# Side-chain replacements in a nanobody against a UrcA family protein

The surface covered by the starting nanobody combined a helix, a neighbouring strand, the edge of another helix and the target's N-terminal segment. The target was a UrcA family protein from Burkholderiales, possibly one domain of it. All structures and binding effects described here were computed, not measured.

Target sequence: MEAVSVQYMKIKSGLVWAGLWWALVPHANAVIGPYPTIRVKELPDPLRSVWVELKPEMTPMSHCAVAFDSHTDGEKMLIRCSIHIKMSAEGERRAMRYCEEKRAEKNIKAPCRLVQE

Starting nanobody: QVQLQESGGGLVQAGGSLRLSCAASGSTTSLPYTGWYRQAPGKEREFVAAIDRFELEFYADSVKGRFTISRDNAKNTVYLQMNSLKPEDTAVYYCAVGRGFRLRTQYWGQGTQVTVSS

In silico complex, binder last:
């Protein structure tokens, strides 16, 4: 079986690559923990299903963050994960950063939270 | 039931690009992953890419950075943009839907031939 890697898009290049904010934004890694959390059993079913499918690819240093404004409307949900990370604190920062970037793109009002079992 | 219709295959020179499409009909609510496998003559079918309803994208290492999977929910269609094609990419490409990103596949398309000439 060929190696398979999990990859997710951070931000579609067209909108953000319009390019002015990344060139002019101070480059701080400003997402600071500790991060808010949510238990797996509290997730809307569509998000919990994705988490369950990803679990075999996860290590203790892997993390997922979710945000949702609905328990039923998938267009108002998101999940982003960091899976191939060697340091847990870096995994948390990346998952939260990816989630907050996607949250802004989708205009979801609820904040991102790290998923815990 | 789900029916899958692939299109976009063909003959292309190395270094070129093709875009495959997979249009789905029927209910896919319980099968959250749509993706692509490929099979070259005399070889086992191999995973290429998959995408889920939350736009998480999964790629085989052999295509990462060259291929991009995407979806258009309004058209119920998944696309595979294949850039920087190599002769080694020559295969029949199958659209599939299933559970898990490795597609424990419940439905397959008929396949579309991609041939990359040097």

Numbering runs sequentially along each chain and follows no antibody scheme. Initially, the binder's Phe54, in CDR2, lay against target Pro46, Leu47, Val50, Met77 and Ile79, with a backbone hydrogen bond to target Arg80. Binder Glu55 and Arg99 formed salt bridges with target Lys102 and Glu53, respectively. Each round modified the incumbent, the best design so far.

## Round 1

L31I, F54V and Q106A together were predicted to be harmful. No reliable pose emerged. Binder Leu31 (CDR1) and Gln106 (CDR3) had made no steady contact, so shrinking Phe54 on its hydrophobic patch was a plausible cause, though not an isolated one.

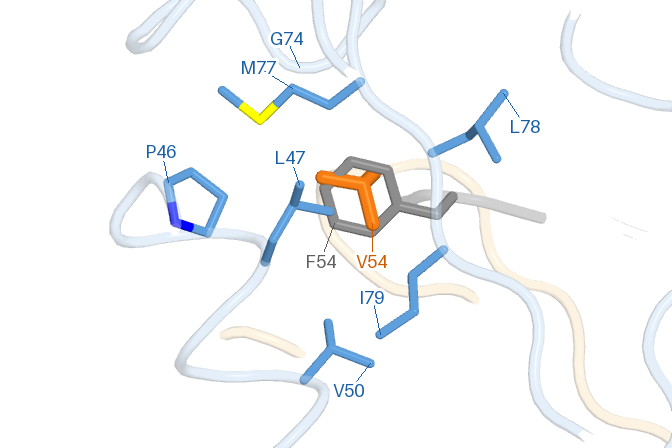
F54V near target Pro46, Val50 and Ile79, with the old side chain gray, the new one orange and target residues blue. Dashes in these pictures mark polar contacts in a single prediction; some don't hold up in repeat predictions, and the text doesn't count them.

## Round 2

With F54V and F58K, predicted affinity decreased sharply. Binder Phe58, also in CDR2, had rested on target Val6 and Leu54. Removing both aromatic rings may have cost too much nonpolar contact, but the variant could not be placed with confidence.

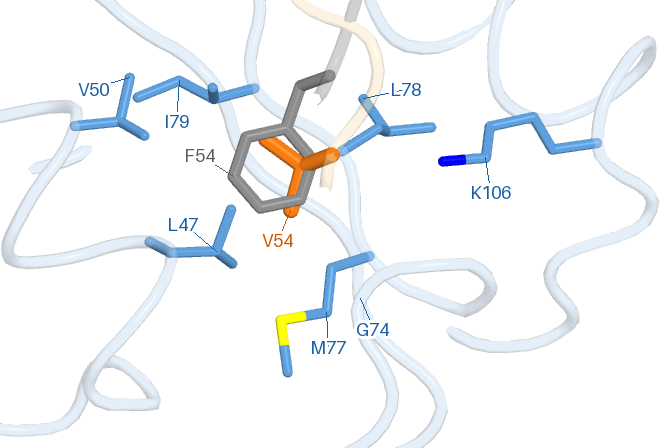
F54V beside target Leu47, Val50, Met77 and Ile79.

## Round 3

F54E with G100H came out far behind in the prediction, and the pose was uncertain. Binder Gly100, in CDR3, had only grazed target Glu53. Glutamate at binder position 54 would face nonpolar side chains, which offer little compensation for stripping water from a charge.

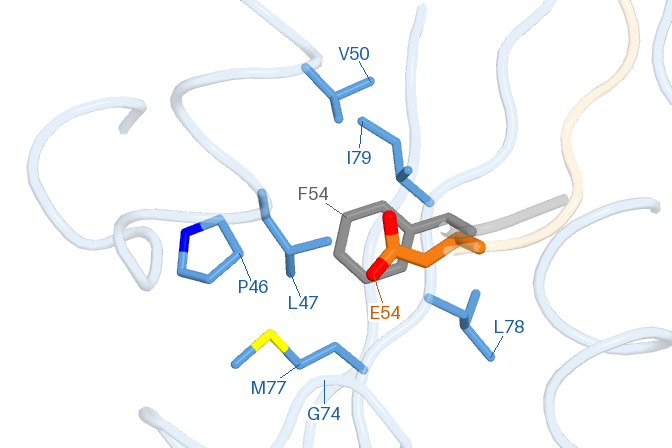
F54E laid onto the earlier pose, near target Leu47, Val50 and Ile79.

## Round 4

Y33D and R53F brought a predicted gain and were carried forward. In CDR2, binder Arg53 had only brushed target Pro46 and Gly74, whereas Phe53 settled against the loop residues Gly74 and Glu75. A flat ring can cover the backbone that glycine leaves exposed. In CDR1, Asp33 gave up tyrosine's contact with target Glu53, which binder Phe101 now reached. The credit could not be divided.

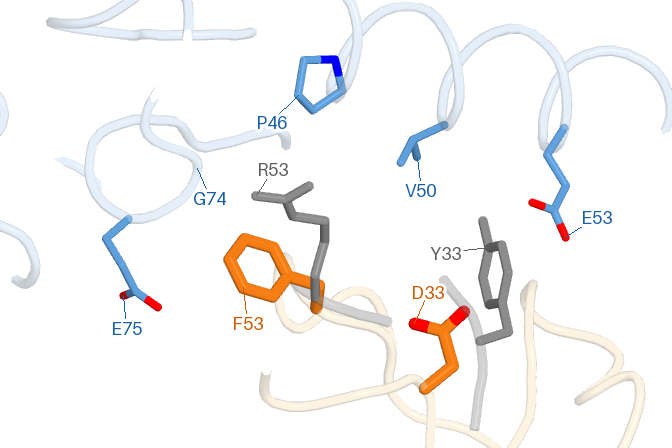
R53F and Y33D with target Glu53, Gly74 and Glu75.

## Round 5

The combination L31I, L56I and R99S was inferior by the score. Binder positions 31 and 99 had no steady contact before or after. In CDR2, Ile56 kept leucine's contact with target Ile79 and added target Leu54, while the pose shifted. These contacts did not explain the loss.

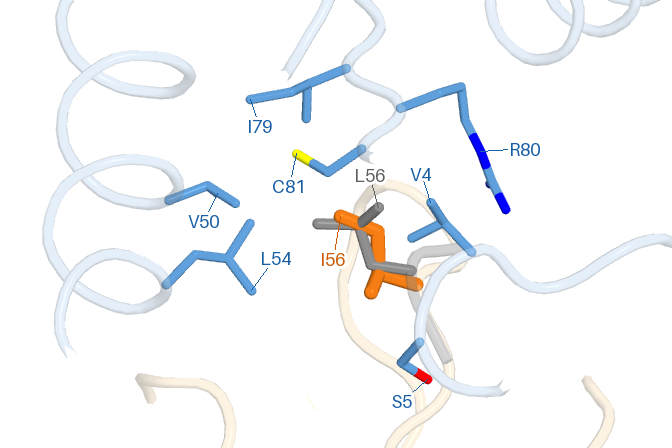
L56I near target Leu54 and Ile79.

## Round 6

F53I and E55D produced a large predicted loss. The binder's Phe53 had covered target Gly74 and Glu75, and its Glu55 had paired with target Lys102. Isoleucine lacks a flat face and aspartate has a shorter reach, so either contact could have suffered. No dependable pose was available to tell.

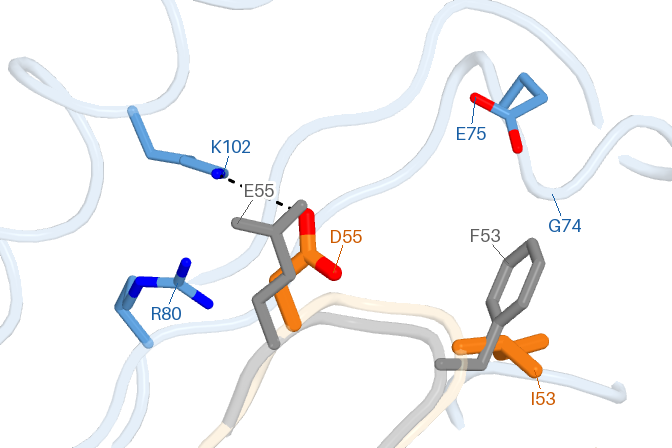
E55D and F53I with target Gly74, Glu75 and Lys102.

## Round 7

S30R, F54V and L56I came out behind in the prediction. Binder position 30, in CDR1, remained without steady contact. In a shifted pose, Val54 lost target Pro46 and Leu47 but gained Leu78, while binder Phe53 spread onto target Pro46, Val50 and Met77. Binder Ile56 traded target Ile79 for Leu54, and binder Phe101 left target Glu57. No single exchange clearly accounted for the result.

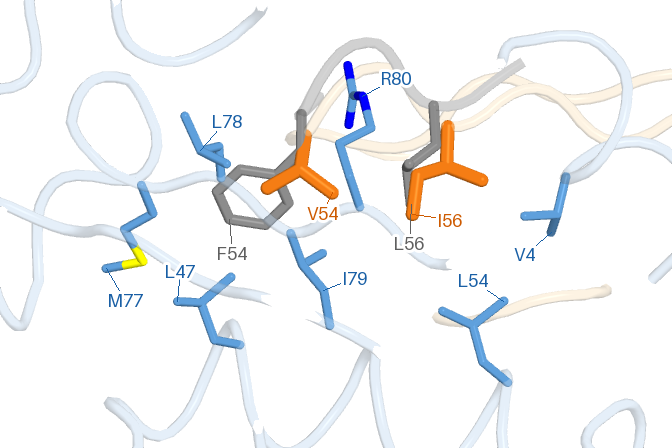
F54V and L56I near target Leu54, Met77, Leu78 and Ile79.

## Round 8

D52E, E55S and L56K, all in CDR2, were predicted to be very harmful. Binder Asp52 had scarcely met target Val50. Serine could not reproduce Glu55's salt bridge to target Lys102, and lysine put a charge where Leu56 had touched target Ile79. Both were plausible costs, but the pose was unresolved.

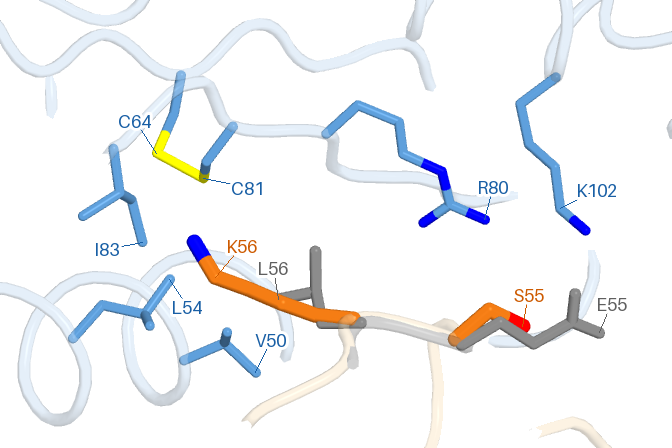
L56K and E55S laid onto the earlier pose, near target Leu54, Arg80 and Lys102.

## Round 9

Predicted affinity increased with L31I, F54V and T105G, and this variant became the incumbent. Binder Ile31 reached target Glu75, while position 105 in CDR3 still made no steady contact. Val54 lay on target Val50, Leu78 and Ile79 and kept the backbone hydrogen bond to Arg80. Binder Phe53 extended onto target Pro46 and Val50, and binder Glu55 packed against target Lys102, although Phe101 lost target Glu57.

A neighbouring ring may have covered what valine vacated, which Arg53 in rounds 1 and 2 could not offer. Round 7 also had that ring, however, so the accompanying replacements mattered too.

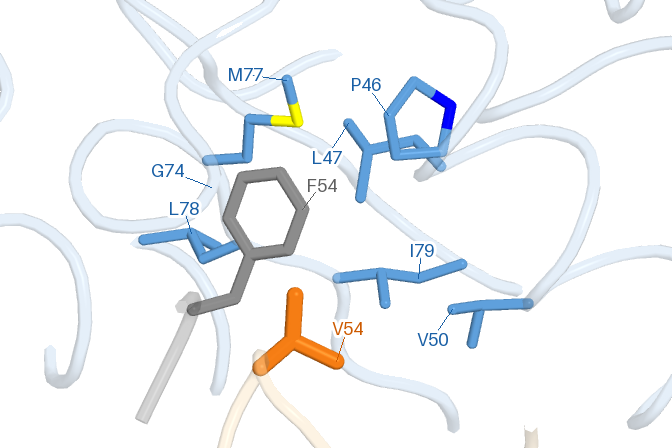
F54V among target Pro46, Val50, Leu78 and Ile79.

## Round 10

T28I with F58K gave a predicted loss. Binder position 28, in CDR1, had no steady contact in either form. Lys58 exchanged phenylalanine's packing on target Leu54 for a salt bridge to target Glu57. That new ion pair was not enough to put the variant ahead.

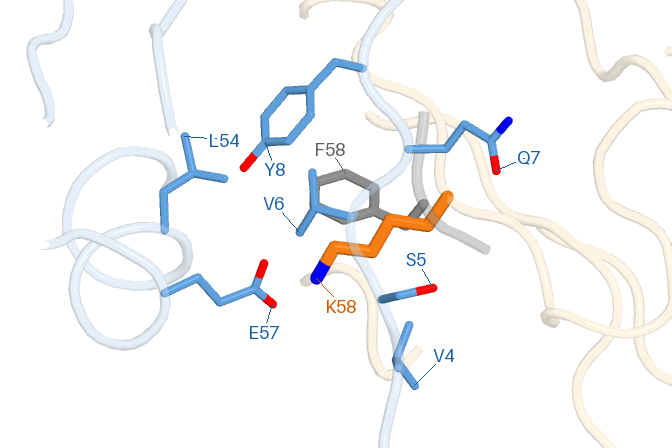
F58K near target Leu54 and Glu57.

## Round 11

I31F and L56D were far inferior by the score, leaving no trustworthy pose. Binder Ile31 had touched target Glu75, and binder Leu56 had rested on target Leu54 and Arg80. A ring might have crowded the former site, while aspartate probably suited the nonpolar contact at the latter poorly.

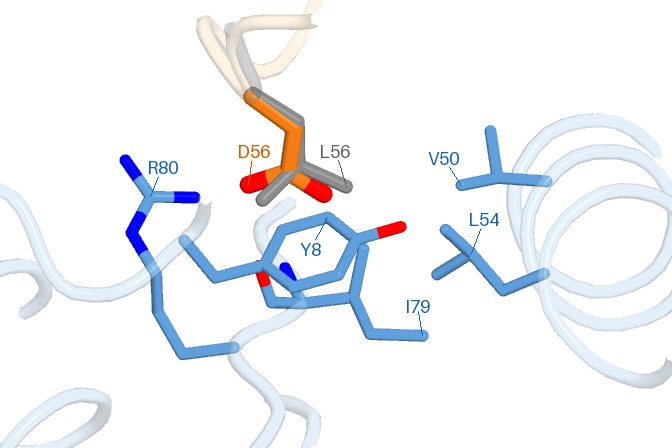
L56D laid onto the earlier pose, near target Leu54 and Arg80.

## Round 12

D52N and F58K came out ahead in the prediction and were retained. Binder Asn52, like the aspartate, only skimmed target Val50. Lys58 again left target Leu54 and paired with target Glu57, but now also lay along target Val4 and Val6. Binder Arg104 lost a salt bridge to target Glu53.

Round 10 had tested F58K on the same incumbent, so its partner replacement evidently mattered. Neutralising binder Asp52 near the target's acidic helix may have helped, or T28I may have hurt.

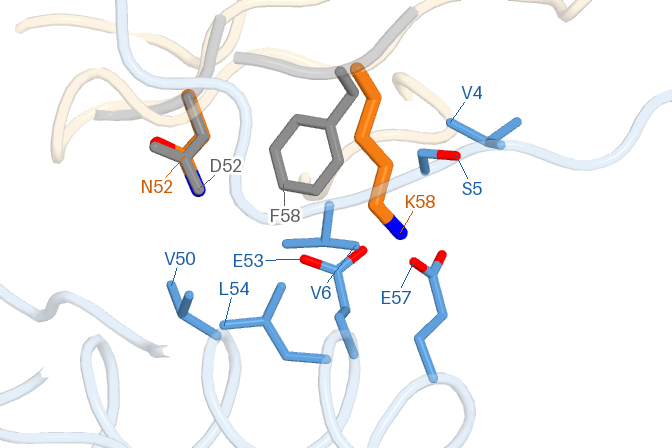
F58K and D52N with target Val4, Val6, Val50 and Glu57.

## Round 13

After E57Q and F101Q, predicted affinity decreased greatly. The pose moved, and binder position 57 in CDR2 lost its faint contact with target Tyr8. In CDR3, Gln101 preserved the backbone hydrogen bond to target Glu53 but lost the ring's packing against it. That packing may have been important, though it was not tested alone.

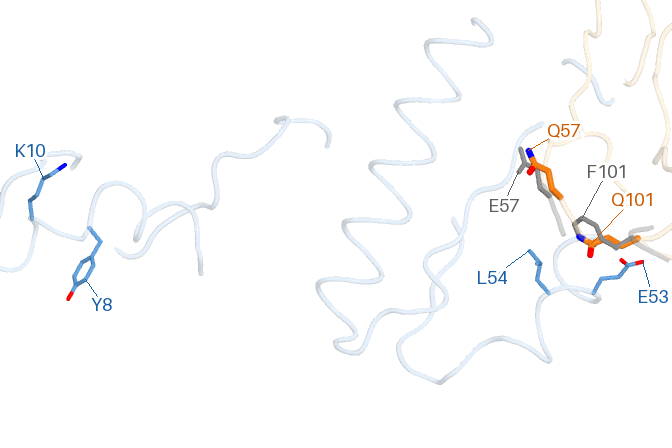
E57Q and F101Q near target Tyr8 and Glu53.

## Round 14

T29S, P32D and L56I were predicted to be helpful, making a new incumbent. Neither CDR1 position touched the target steadily, before or after. Binder Ile56 kept target Leu54 and released Arg80. As the pose shifted, the binder's unchanged Ser30 gained hydrogen bonds to target Asp73 and the Gly74 backbone, and packed against Gly74. Removing proline may have let CDR1 adjust; L56I had already appeared in losing combinations.

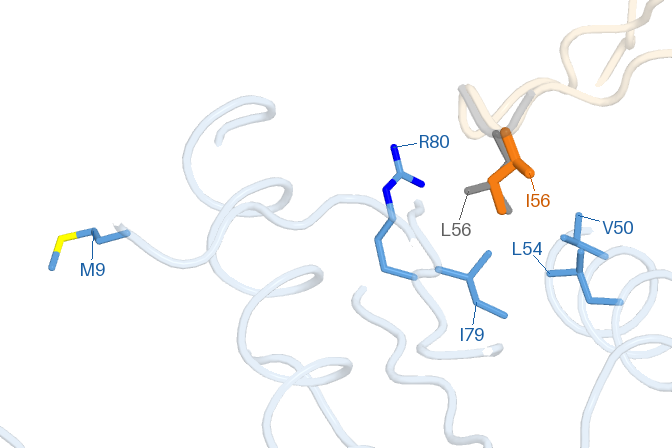
L56I near target Leu54, Ile79 and Arg80.

## Round 15

A large predicted loss followed S30D, F53H and R102L, with no credible pose. Aspartate replaced binder Ser30's hydroxyl with a negative charge near target Asp73. Histidine offered a smaller, more polar ring where binder Phe53 had covered target Pro46, Val50, Gly74 and Met77. Either seemed a likelier cause than removing CDR3's Arg102, which only grazed target Glu53.

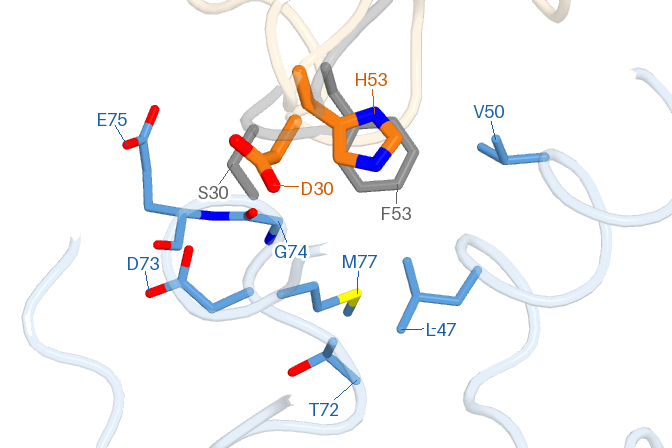
S30D and F53H laid onto the earlier pose, near target Val50, Asp73, Gly74 and Met77.

## Round 16

S30R, D32Y and I56L finished behind in the prediction. The pose shifted, binder Leu56 regained target Arg80, and position 32 stayed without steady contact. Despite its opposite charge, binder Arg30 hardly touched target Asp73, and serine's hydrogen bonds disappeared. A short polar group seemed to fit this loop better.

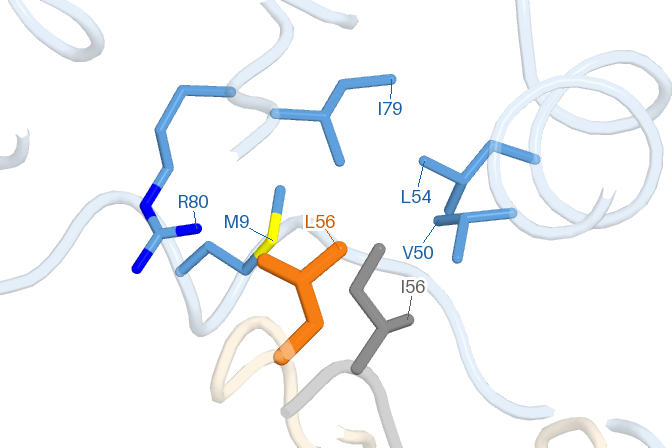
I56L beside target Leu54 and Arg80.

## Round 17

S30A, I31L and E55Q were predicted to be strongly harmful. Binder Leu31 kept isoleucine's contact with target Pro46, but Ala30, lacking a hydroxyl, lost its hold on target Asp73 and Gly74. Binder Gln55 removed a like-charge approach to target Glu105, along with the salt bridge to Lys102. The lost polar contacts probably outweighed that relief.

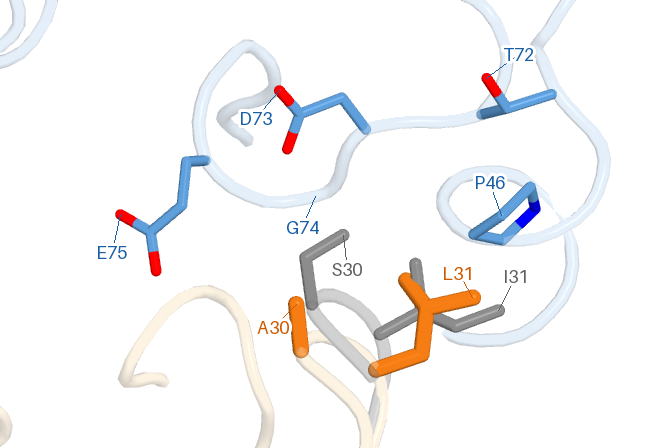
S30A and I31L near target Pro46, Asp73 and Gly74.

## Round 18

F101M with R102I proved much inferior by the score. Binder Phe101 had packed against target Glu53 and bonded to it through the backbone, while Arg102 had been marginal. Flexible methionine may have substituted poorly for the ring, but the pose was too uncertain to show it.

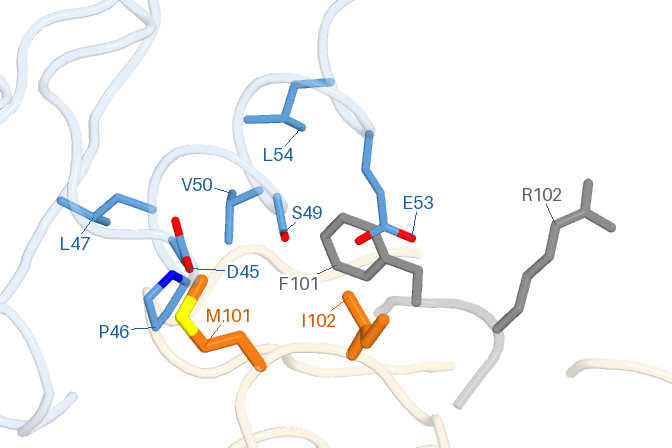
F101M and R102I laid onto the earlier pose, near target Val50 and Glu53.

## The final design

The round 14 design was the best overall, far ahead of the start in the prediction and with a confidently modelled interface. It carried T29S, L31I, P32D, Y33D, D52N, R53F, F54V, L56I, F58K and T105G.

Final nanobody: QVQLQESGGGLVQAGGSLRLSCAASGSTSSIDDTGWYRQAPGKEREFVAAINFVEIEKYADSVKGRFTISRDNAKNTVYLQMNSLKPEDTAVYYCAVGRGFRLRGQYWGQGTQVTVSS

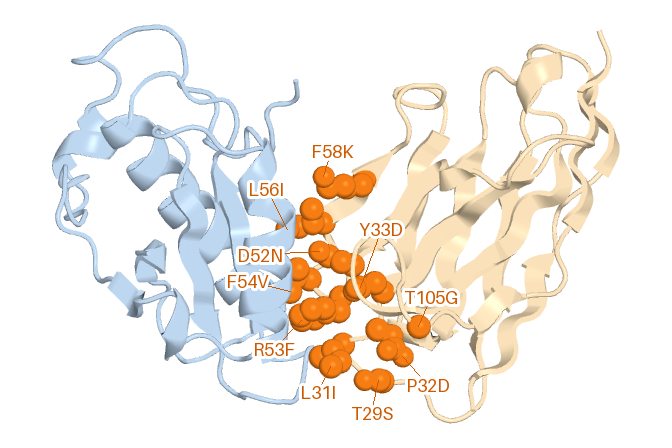
The final complex, with the target pale blue, the binder pale orange and side chains that differ from the start as orange spheres.

## What this target wants from a binder

The predictions favored a hydrophobic centre built on CDR2. Binder Phe53 covered target Pro46, Val50, Gly74 and Met77, and beside it the smaller Val54 met target Val50, Leu78 and Ile79 while its backbone bonded to Arg80. Aliphatic side chains at binder positions 31 and 56 covered target Pro46 and Leu54, respectively.

Around that centre, they favored a small hydroxyl at binder position 30 for target Asp73 and Gly74, glutamate at 55 for target Lys102, and an aromatic ring at 101 against target Glu53. Binder Lys58 paired with target Glu57, but came out ahead only alongside Asn52.

They disfavored variants that put charge at binder positions 54 or 56, replaced Phe53 or Phe101, shortened or neutralised Glu55, or removed Ser30. Because every round combined replacements, these preferences remain inferences: F54V, L56I and F58K each appeared in both predicted gains and predicted losses.